Mutational analysis of an antibody Fv designed against arsenate reductase

A glutamate near the end of a helix was the most distinctive residue of the site on the target, arsenate reductase from Campylobacterota, as both chains of the starting antibody Fv directed side-chain hydrogen bonds at it. Binding was never measured, and every structure and outcome described here came from computational prediction.

Target sequence: MIKVYGIKNCGSVKKALHFLEEHKIQYEFIDFKKTPPSQEELELWLKTIPLTTLCNHKGTTYKKLGLKDKNLSQEEIKDYLLKEPTLIKRPVISTPNETIVGFDLEKYEKMQW

Starting design: VH: QVQLQESGPGLVKPSETLSLTCTVSGFSDSSYSWHWVRQAPGKGLEWLGVIYHGDVTDYNTPFTSRLTISVDTSKNQFSLKLSSVTAADTAVYYCARYERRGLAHWGQGTLVTVSS VL: EIVLTQSPDFQSVTPKEKVTITCRASQSVSKYLHWYQQKPDQSPKLLIKHASTLESGIPSRFSGSGSGTDFTLTINSLEAEDAATYYCQQSLSVQITFGQGTKLEIK

The two are predicted to dock like this:
Amino acid sequence: MIKVYGIKNCGSVKKALHFLEEHKIQYEFIDFKKTPPSQEELELWLKTIPLTTLCNHKGTTYKKLGLKDKNLSQEEIKDYLLKEPTLIKRPVISTPNETIVGFDLEKYEKMQW
Amino acid sequence: QVQLQESGPGLVKPSETLSLTCTVSGFSDSSYSWHWVRQAPGKGLEWLGVIYHGDVTDYNTPFTSRLTISVDTSKNQFSLKLSSVTAADTAVYYCARYERRGLAHWGQGTLVTVSS
Amino acid sequence: EIVLTQSPDFQSVTPKEKVTITCRASQSVSKYLHWYQQKPDQSPKLLIKHASTLESGIPSRFSGSGSGTDFTLTINSLEAEDAATYYCQQSLSVQITFGQGTKLEIK
């Protein structure tokens, strides 16, 4: 089962869903605002995705919280991601074979779904 | 086989809200994308918007302030609301499903006339 | 916005002739280009998907080709029932667009 995590009003999420429908790929959409990721889910993603990649350093939430200047440990950053899921780069897509972050058409076209 | 059928009033007064429902049968997929497309008399096809599984929507840019697409999964229906209509909104309205690399399933279409 | 421009807008055609309709995109749409047939008072019907793949149940006299910005729909031996309006549509963008249409009439 493919899971797509994100927020409803996100351009990259819309592009991902559009691609999945274009290629007849079944999925479950999980809205971060309704269902924040569990600590277990986050740790699973971090096995293959660097924390620096998963955290949206360019987003509005990161800037509003002033995280750049706080010199946070990895554990502190993880705690922020759990509390403020809008810090997580979107979409996070969990497939049986891998977890990926963001939208990249060339990568999506080459993946085994 | 997926089947779609539009329903709603055929006549709407200017400045009011056009409201249509598409009833869907014959599908069992866990995810979907439901589209609305319209065609003014003698004109071409115009895509209005889409709703995906999980209530993610996207609307054609000129319609973003007037258009709402929603889904009621308990009734196997999705809906169109277009506010502040004018005569320019007179058209045949189609619901359609995007599947297998294209809009493969279409309703029969319903004519909506905007007139006083 | 990705604009699709079809040519010609209208063509009067004779049965058994080969007919070619073109669609040009304002920017590359890769192979995410589809063709539809619409007969009077009917819903559009998907003919060709991803530029060249024939939809199930569509006669083999229809074919499609192209990639990027230039696409062609070909009817290799026109039949009277093929009189209709034909549309191209791109799905590279989430903002789906259609061409303006090409109307074929029987001479």

Residues are numbered sequentially along each chain, without an antibody numbering scheme. The glutamate, target Glu22, initially met heavy-chain Tyr98 and light-chain Tyr32, His50 and Ser91. Heavy-chain CDR-H1 ran along target Glu21, Gln26 and Tyr27, CDR-H2 covered target Lys14, Leu17 and Phe29, and light-chain CDR-L3 held target His18. Each variant was built on and compared with the baseline, the best design up to that point.

(1) Light-chain S93I improved predicted binding. This CDR-L3 residue hydrogen-bonded to target His18 through its backbone both before and after the mutation, while neighbouring light-chain Val94 gained a contact with target Lys14. The isoleucine side chain found no partner of its own on the target, so its branched shape may have helped indirectly, by settling the loop. The variant became the baseline.

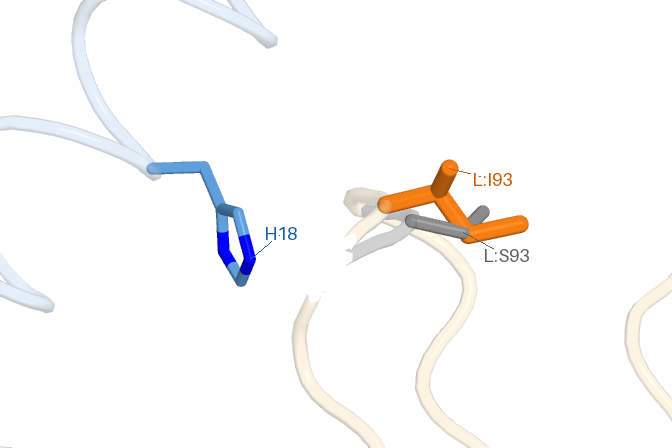
Light-chain S93I beside target His18, with the old side chain in gray, the new one in orange and the target in blue. Each close-up shows one of several predicted models, with close polar atoms joined by dashes; the text goes by what most predictions agree on, which may be fewer bonds.

(2) Heavy-chain H53Y + light-chain S91Y scored far below the baseline and was discarded. In CDR-H2, His53 had rested against target Tyr27 and Glu28 and bonded to the backbone of target Phe29. In CDR-L3, Ser91 had hydrogen-bonded to target His18 and Glu22. The variant could not be placed reliably on the target. A tyrosine may have been too large for the space the serine occupied, but the effects of the two mutations could not be separated.

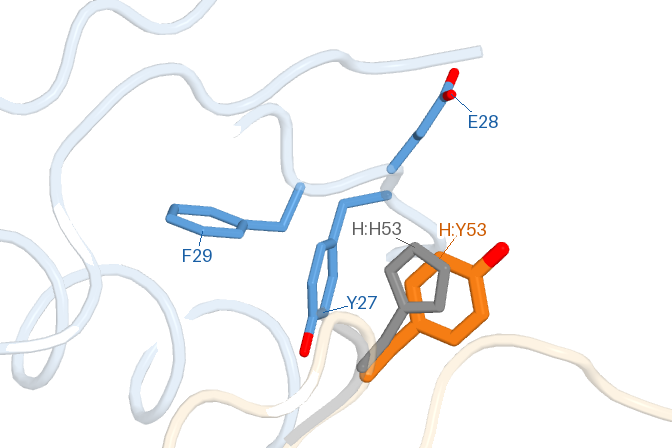
Heavy-chain H53Y with target Tyr27, Glu28 and Phe29.

(3) With heavy-chain G54A + T57V, both in CDR-H2, predicted binding was weaker. The added methyl group of Ala54 reached target Phe29, which the glycine had only grazed, and Val57 retained the backbone hydrogen bond to target Lys14. However, heavy-chain Tyr32 lost its backbone bond to target Glu21, suggesting that the local gain came at a cost to the neighbouring loop. Neither mutation was kept.

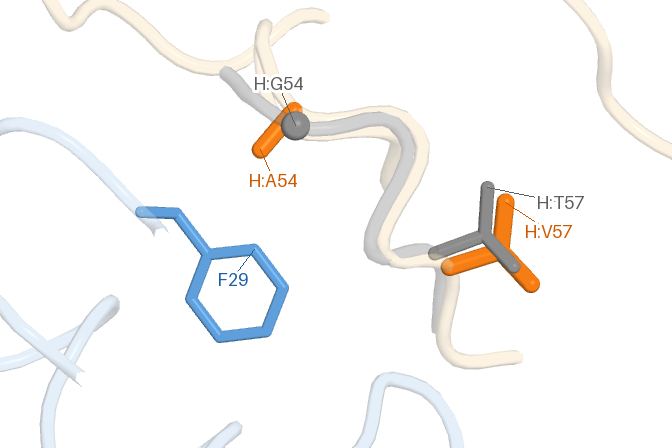
Heavy-chain G54A + T57V near target Phe29.

(4) Heavy-chain Y32N + S33D greatly reduced predicted binding, leaving the baseline in place. Both original CDR-H1 residues had bonded to target Glu21 through their backbones, with Ser33 also lying against it. No dependable structure emerged for the new complex. Repulsion between the introduced aspartate and that glutamate was one plausible cause, and loss of the tyrosine's support for the loop was another.

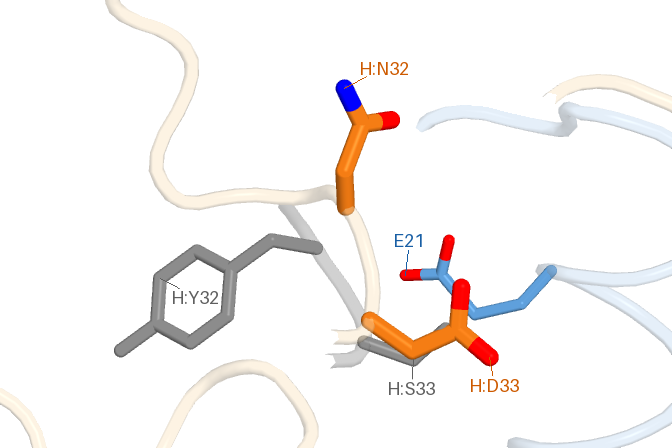
Heavy-chain Y32N + S33D with target Glu21.

(5) The light-chain Y32R variant scored below the baseline and was set aside. The CDR-L1 tyrosine had lain across target Glu22 and His23 and hydrogen-bonded to target His23 and Glu109. Arginine replaced all of this with a salt bridge to Glu22, and some contacts with target Glu21 and Lys15 disappeared elsewhere. A complementary charge apparently did not make up for a ring that combined packing with hydrogen bonding.

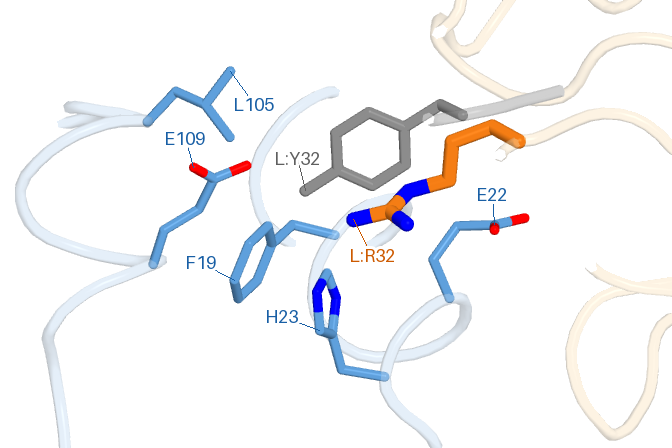
Light-chain Y32R among target Phe19, Glu22, His23, Leu105 and Glu109.

(6) Light-chain L92Q weakened predicted binding. Leu92 of CDR-L3 had only skirted target His18 and Leu105, and glutamine kept just the marginal approach to His18. Heavy-chain Asp55 gained a salt bridge to target Lys8, but heavy-chain Tyr32, Ser33 and Tyr52 all gave up contacts with target Glu21. These distant changes suggested that the leucine influenced how the whole Fv was seated, and it stayed in the baseline.

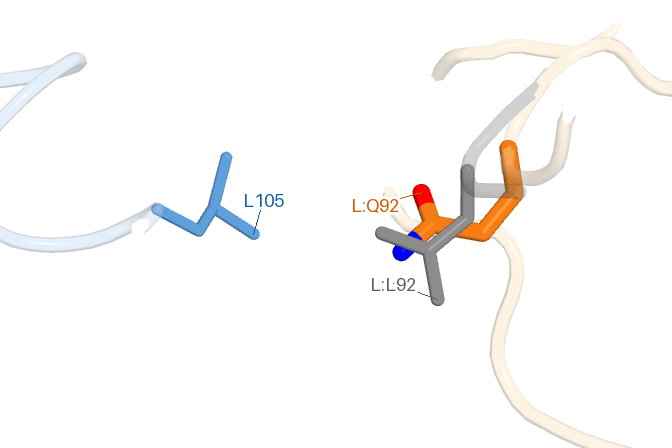
Light-chain L92Q beside target Leu105.

(7) For heavy-chain Y52F, predicted binding was stronger. The CDR-H2 ring still sat against target Leu17, His18 and Glu21 without its hydroxyl. Heavy-chain His53 gained packing against target Phe29, whereas light-chain Tyr32 lost its hydrogen bond to target His23. A nonpolar ring probably suited the surface around Leu17, since burying a hydroxyl without a partner is costly. Phe52 was carried forward together with light-chain Ile93.

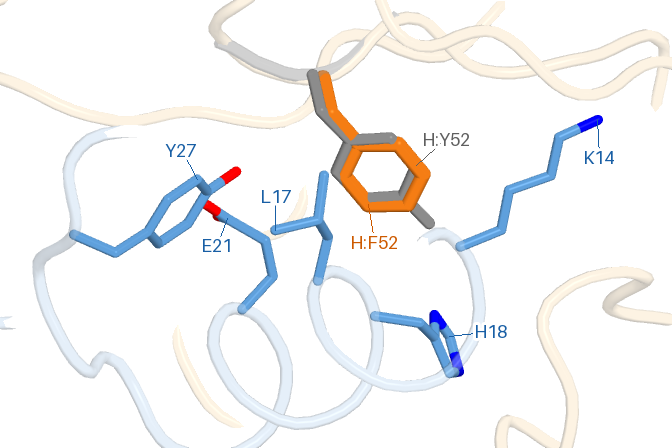
Heavy-chain Y52F with target Lys14, Leu17, His18, Glu21 and Tyr27.

(8) Light-chain Y32K + L92N scored below this baseline and was not retained. Neither new side chain held a stable contact with the target, so the tyrosine's interactions with target Glu22, His23 and Glu109 went unreplaced. The heavy chain gained contacts with target Glu21 but lost hydrogen bonds to target Gln26. Both positions had already responded poorly to single substitutions, and either mutation could have contributed.

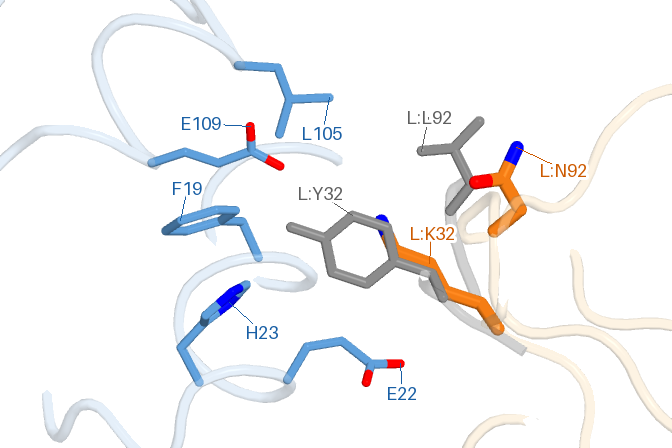
Light-chain Y32K + L92N with target Glu22, His23, Leu105 and Glu109.

(9) Combining heavy-chain H53K + light-chain L92A reduced predicted binding. The histidine had spanned target Tyr27, Glu28 and Phe29, whereas lysine engaged only Tyr27, by packing and a backbone hydrogen bond. Alanine lost the leucine's faint contact with target Leu105, and heavy-chain residues 29 to 31 loosened their hold on target Gln26. That loosening may have mattered, though it could not be assigned to either mutation, and both were dropped.

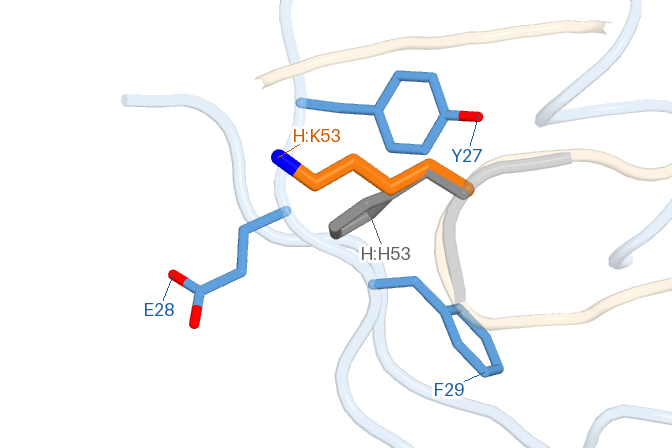
Heavy-chain H53K alongside target Tyr27, Glu28 and Phe29.

(10) Heavy-chain S31D + R100G left predicted binding essentially unchanged. Ser31 of CDR-H1 had hydrogen-bonded to target Gln26 and Tyr27, and Arg100 of CDR-H3 had lain against target Lys24, but their replacements scarcely reached the target. Heavy-chain Asp29 and Ser30 also released Gln26, while light-chain Tyr32 regained its bond to target His23. The contacts did not explain why such losses were tolerated, and the baseline stood.

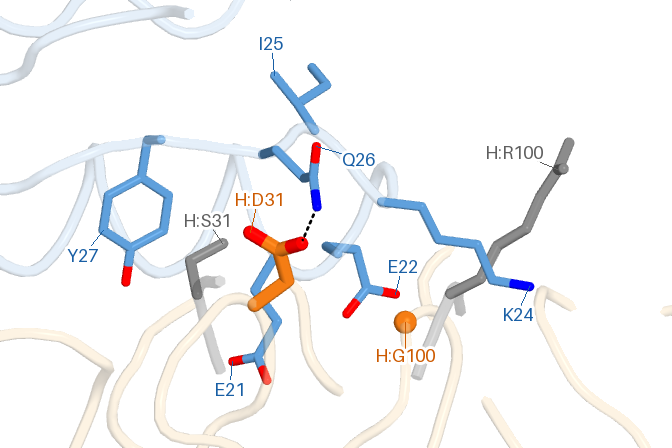
Heavy-chain S31D + R100G with target Glu21, Glu22, Lys24, Gln26 and Tyr27.

(11) Light-chain I96H gave weaker predicted binding and was not adopted. The new CDR-L3 histidine pressed against target His18, which isoleucine had only brushed. At the same time, light-chain Ile93 lost its backbone bond to His18, light-chain Val94 left target Lys15, and heavy-chain His53 left target Phe29. The ring may have made its own contact by displacing more useful ones.

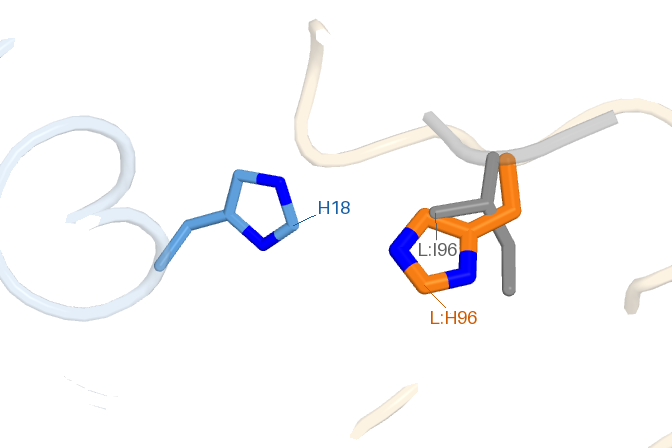
Light-chain I96H beside target His18.

(12) After heavy-chain Y32L + S33N, predicted binding was much weaker. Asn33 still lay against target Glu21, but Leu32 lacked the backbone hydrogen bonds that the tyrosine had made to target Glu21 and Tyr27. The preceding CDR-H1 residues also lost contacts with target Gln26, and the variant was discarded. Because no charge was added here, unlike in variant 4, a disturbed loop conformation was the simpler explanation for both results.

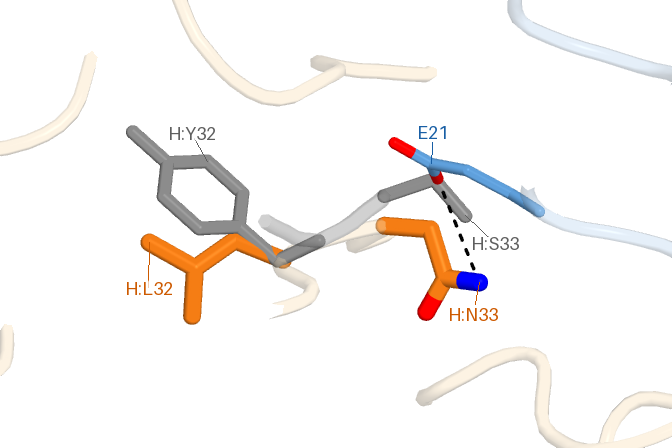
Heavy-chain Y32L + S33N near target Glu21.

(13) Heavy-chain V56T + light-chain S91I scored far below the baseline, which was retained. Val56 of CDR-H2 had nestled among target Lys8, Leu17 and Phe29, and Ser91 had bonded to target His18 and Glu22. The new complex was too uncertain for its contacts to be read. Threonine would bring a hydroxyl to a largely nonpolar patch, while isoleucine would remove one from beside Glu22. The parallel with variant 2 cast suspicion on light-chain position 91, although it was never mutated alone.

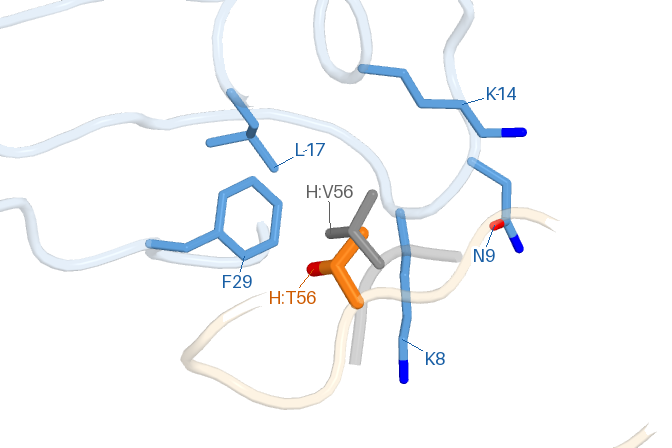
Heavy-chain V56T among target Lys8, Asn9, Lys14, Leu17 and Phe29.

(14) Heavy-chain H53S + R101Y scored above the baseline. In CDR-H3, Tyr101 kept the arginine's backbone-to-backbone hydrogen bond with target Glu22 and added packing against target Glu22 and His23, while light-chain Tyr32 recovered its bond to His23. The smaller Ser53 touched target Tyr27 but no longer Glu28 or Phe29. Aromatic cover at the end of the helix was a plausible source of the gain, but neither mutation was tested alone. Both entered the baseline.

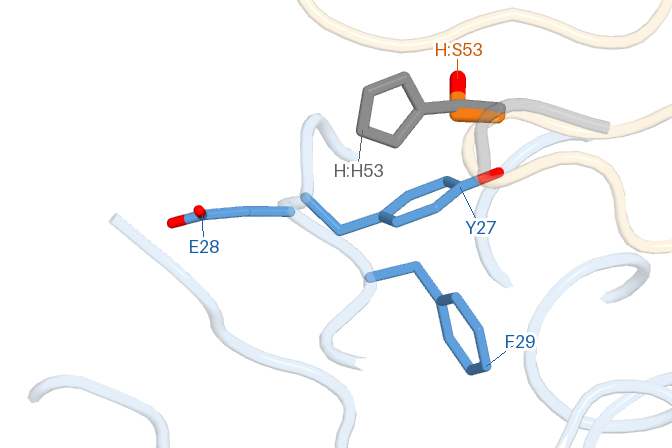
Heavy-chain H53S with target Tyr27, Glu28 and Phe29.

(15) With light-chain H34Y, predicted binding was reduced. Histidine and tyrosine at this CDR-L1 position both hydrogen-bonded to target Glu22, and in the variant light-chain His50 did so as well. Heavy-chain Glu99, however, lost its packing against target Lys24. The longer side chain may have shifted CDR-H3, though the contacts gave no firm explanation. The histidine was kept.

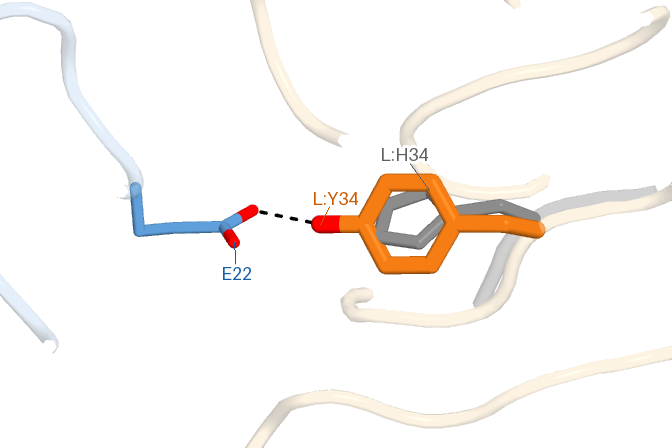
Light-chain H34Y beside target Glu22.

The best design overall was variant 14, which carried light-chain S93I and heavy-chain Y52F + H53S + R101Y. Its predicted binding was far stronger than that of the starting design, and its interface was modelled with confidence.

Final design: VH: QVQLQESGPGLVKPSETLSLTCTVSGFSDSSYSWHWVRQAPGKGLEWLGVIFSGDVTDYNTPFTSRLTISVDTSKNQFSLKLSSVTAADTAVYYCARYERYGLAHWGQGTLVTVSS VL: EIVLTQSPDFQSVTPKEKVTITCRASQSVSKYLHWYQQKPDQSPKLLIKHASTLESGIPSRFSGSGSGTDFTLTINSLEAEDAATYYCQQSLIVQITFGQGTKLEIK

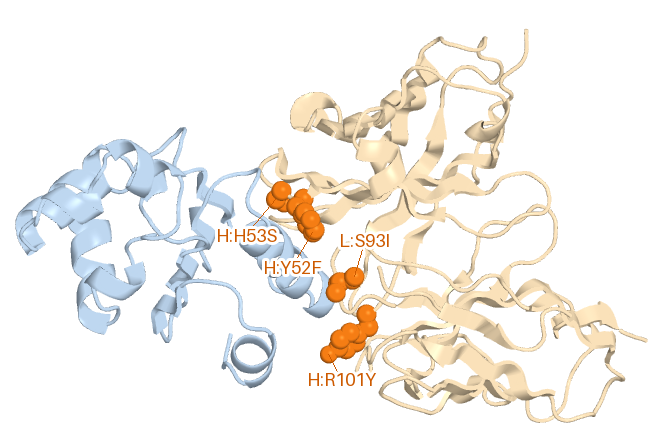
The whole final complex, with the target in pale blue, the binder in pale orange and the side chains that differ from the start as orange spheres.

Taken together, the predictions favoured a binder that surrounded target His18, Glu21 and Glu22 with hydrogen bonds and aromatic rings. In the light chain, this meant Ser91 and His34 bonding to target Glu22, Tyr32 spanning target His23 and Glu109, and aliphatic residues at positions 92, 93 and 96. In the heavy chain, it meant an intact Tyr32 and Ser33 pair at target Glu21, nonpolar Phe52 and Val56 over target Leu17, and a small Ser53 combined with an aromatic Tyr101. Heavy-chain Asp58 and Glu99 formed salt bridges with target Lys14 and Lys24, but their value was not tested.

The predictions disfavoured exchanging light-chain Tyr32 for a basic residue, placing tyrosine at light-chain position 34 or histidine at 96, and, on the evidence of paired mutations, enlarging light-chain Ser91 or replacing heavy-chain Tyr32 and Ser33. A new contact or salt bridge did not improve predicted binding when it came with the loss of backbone hydrogen bonds to target His18 or Glu21.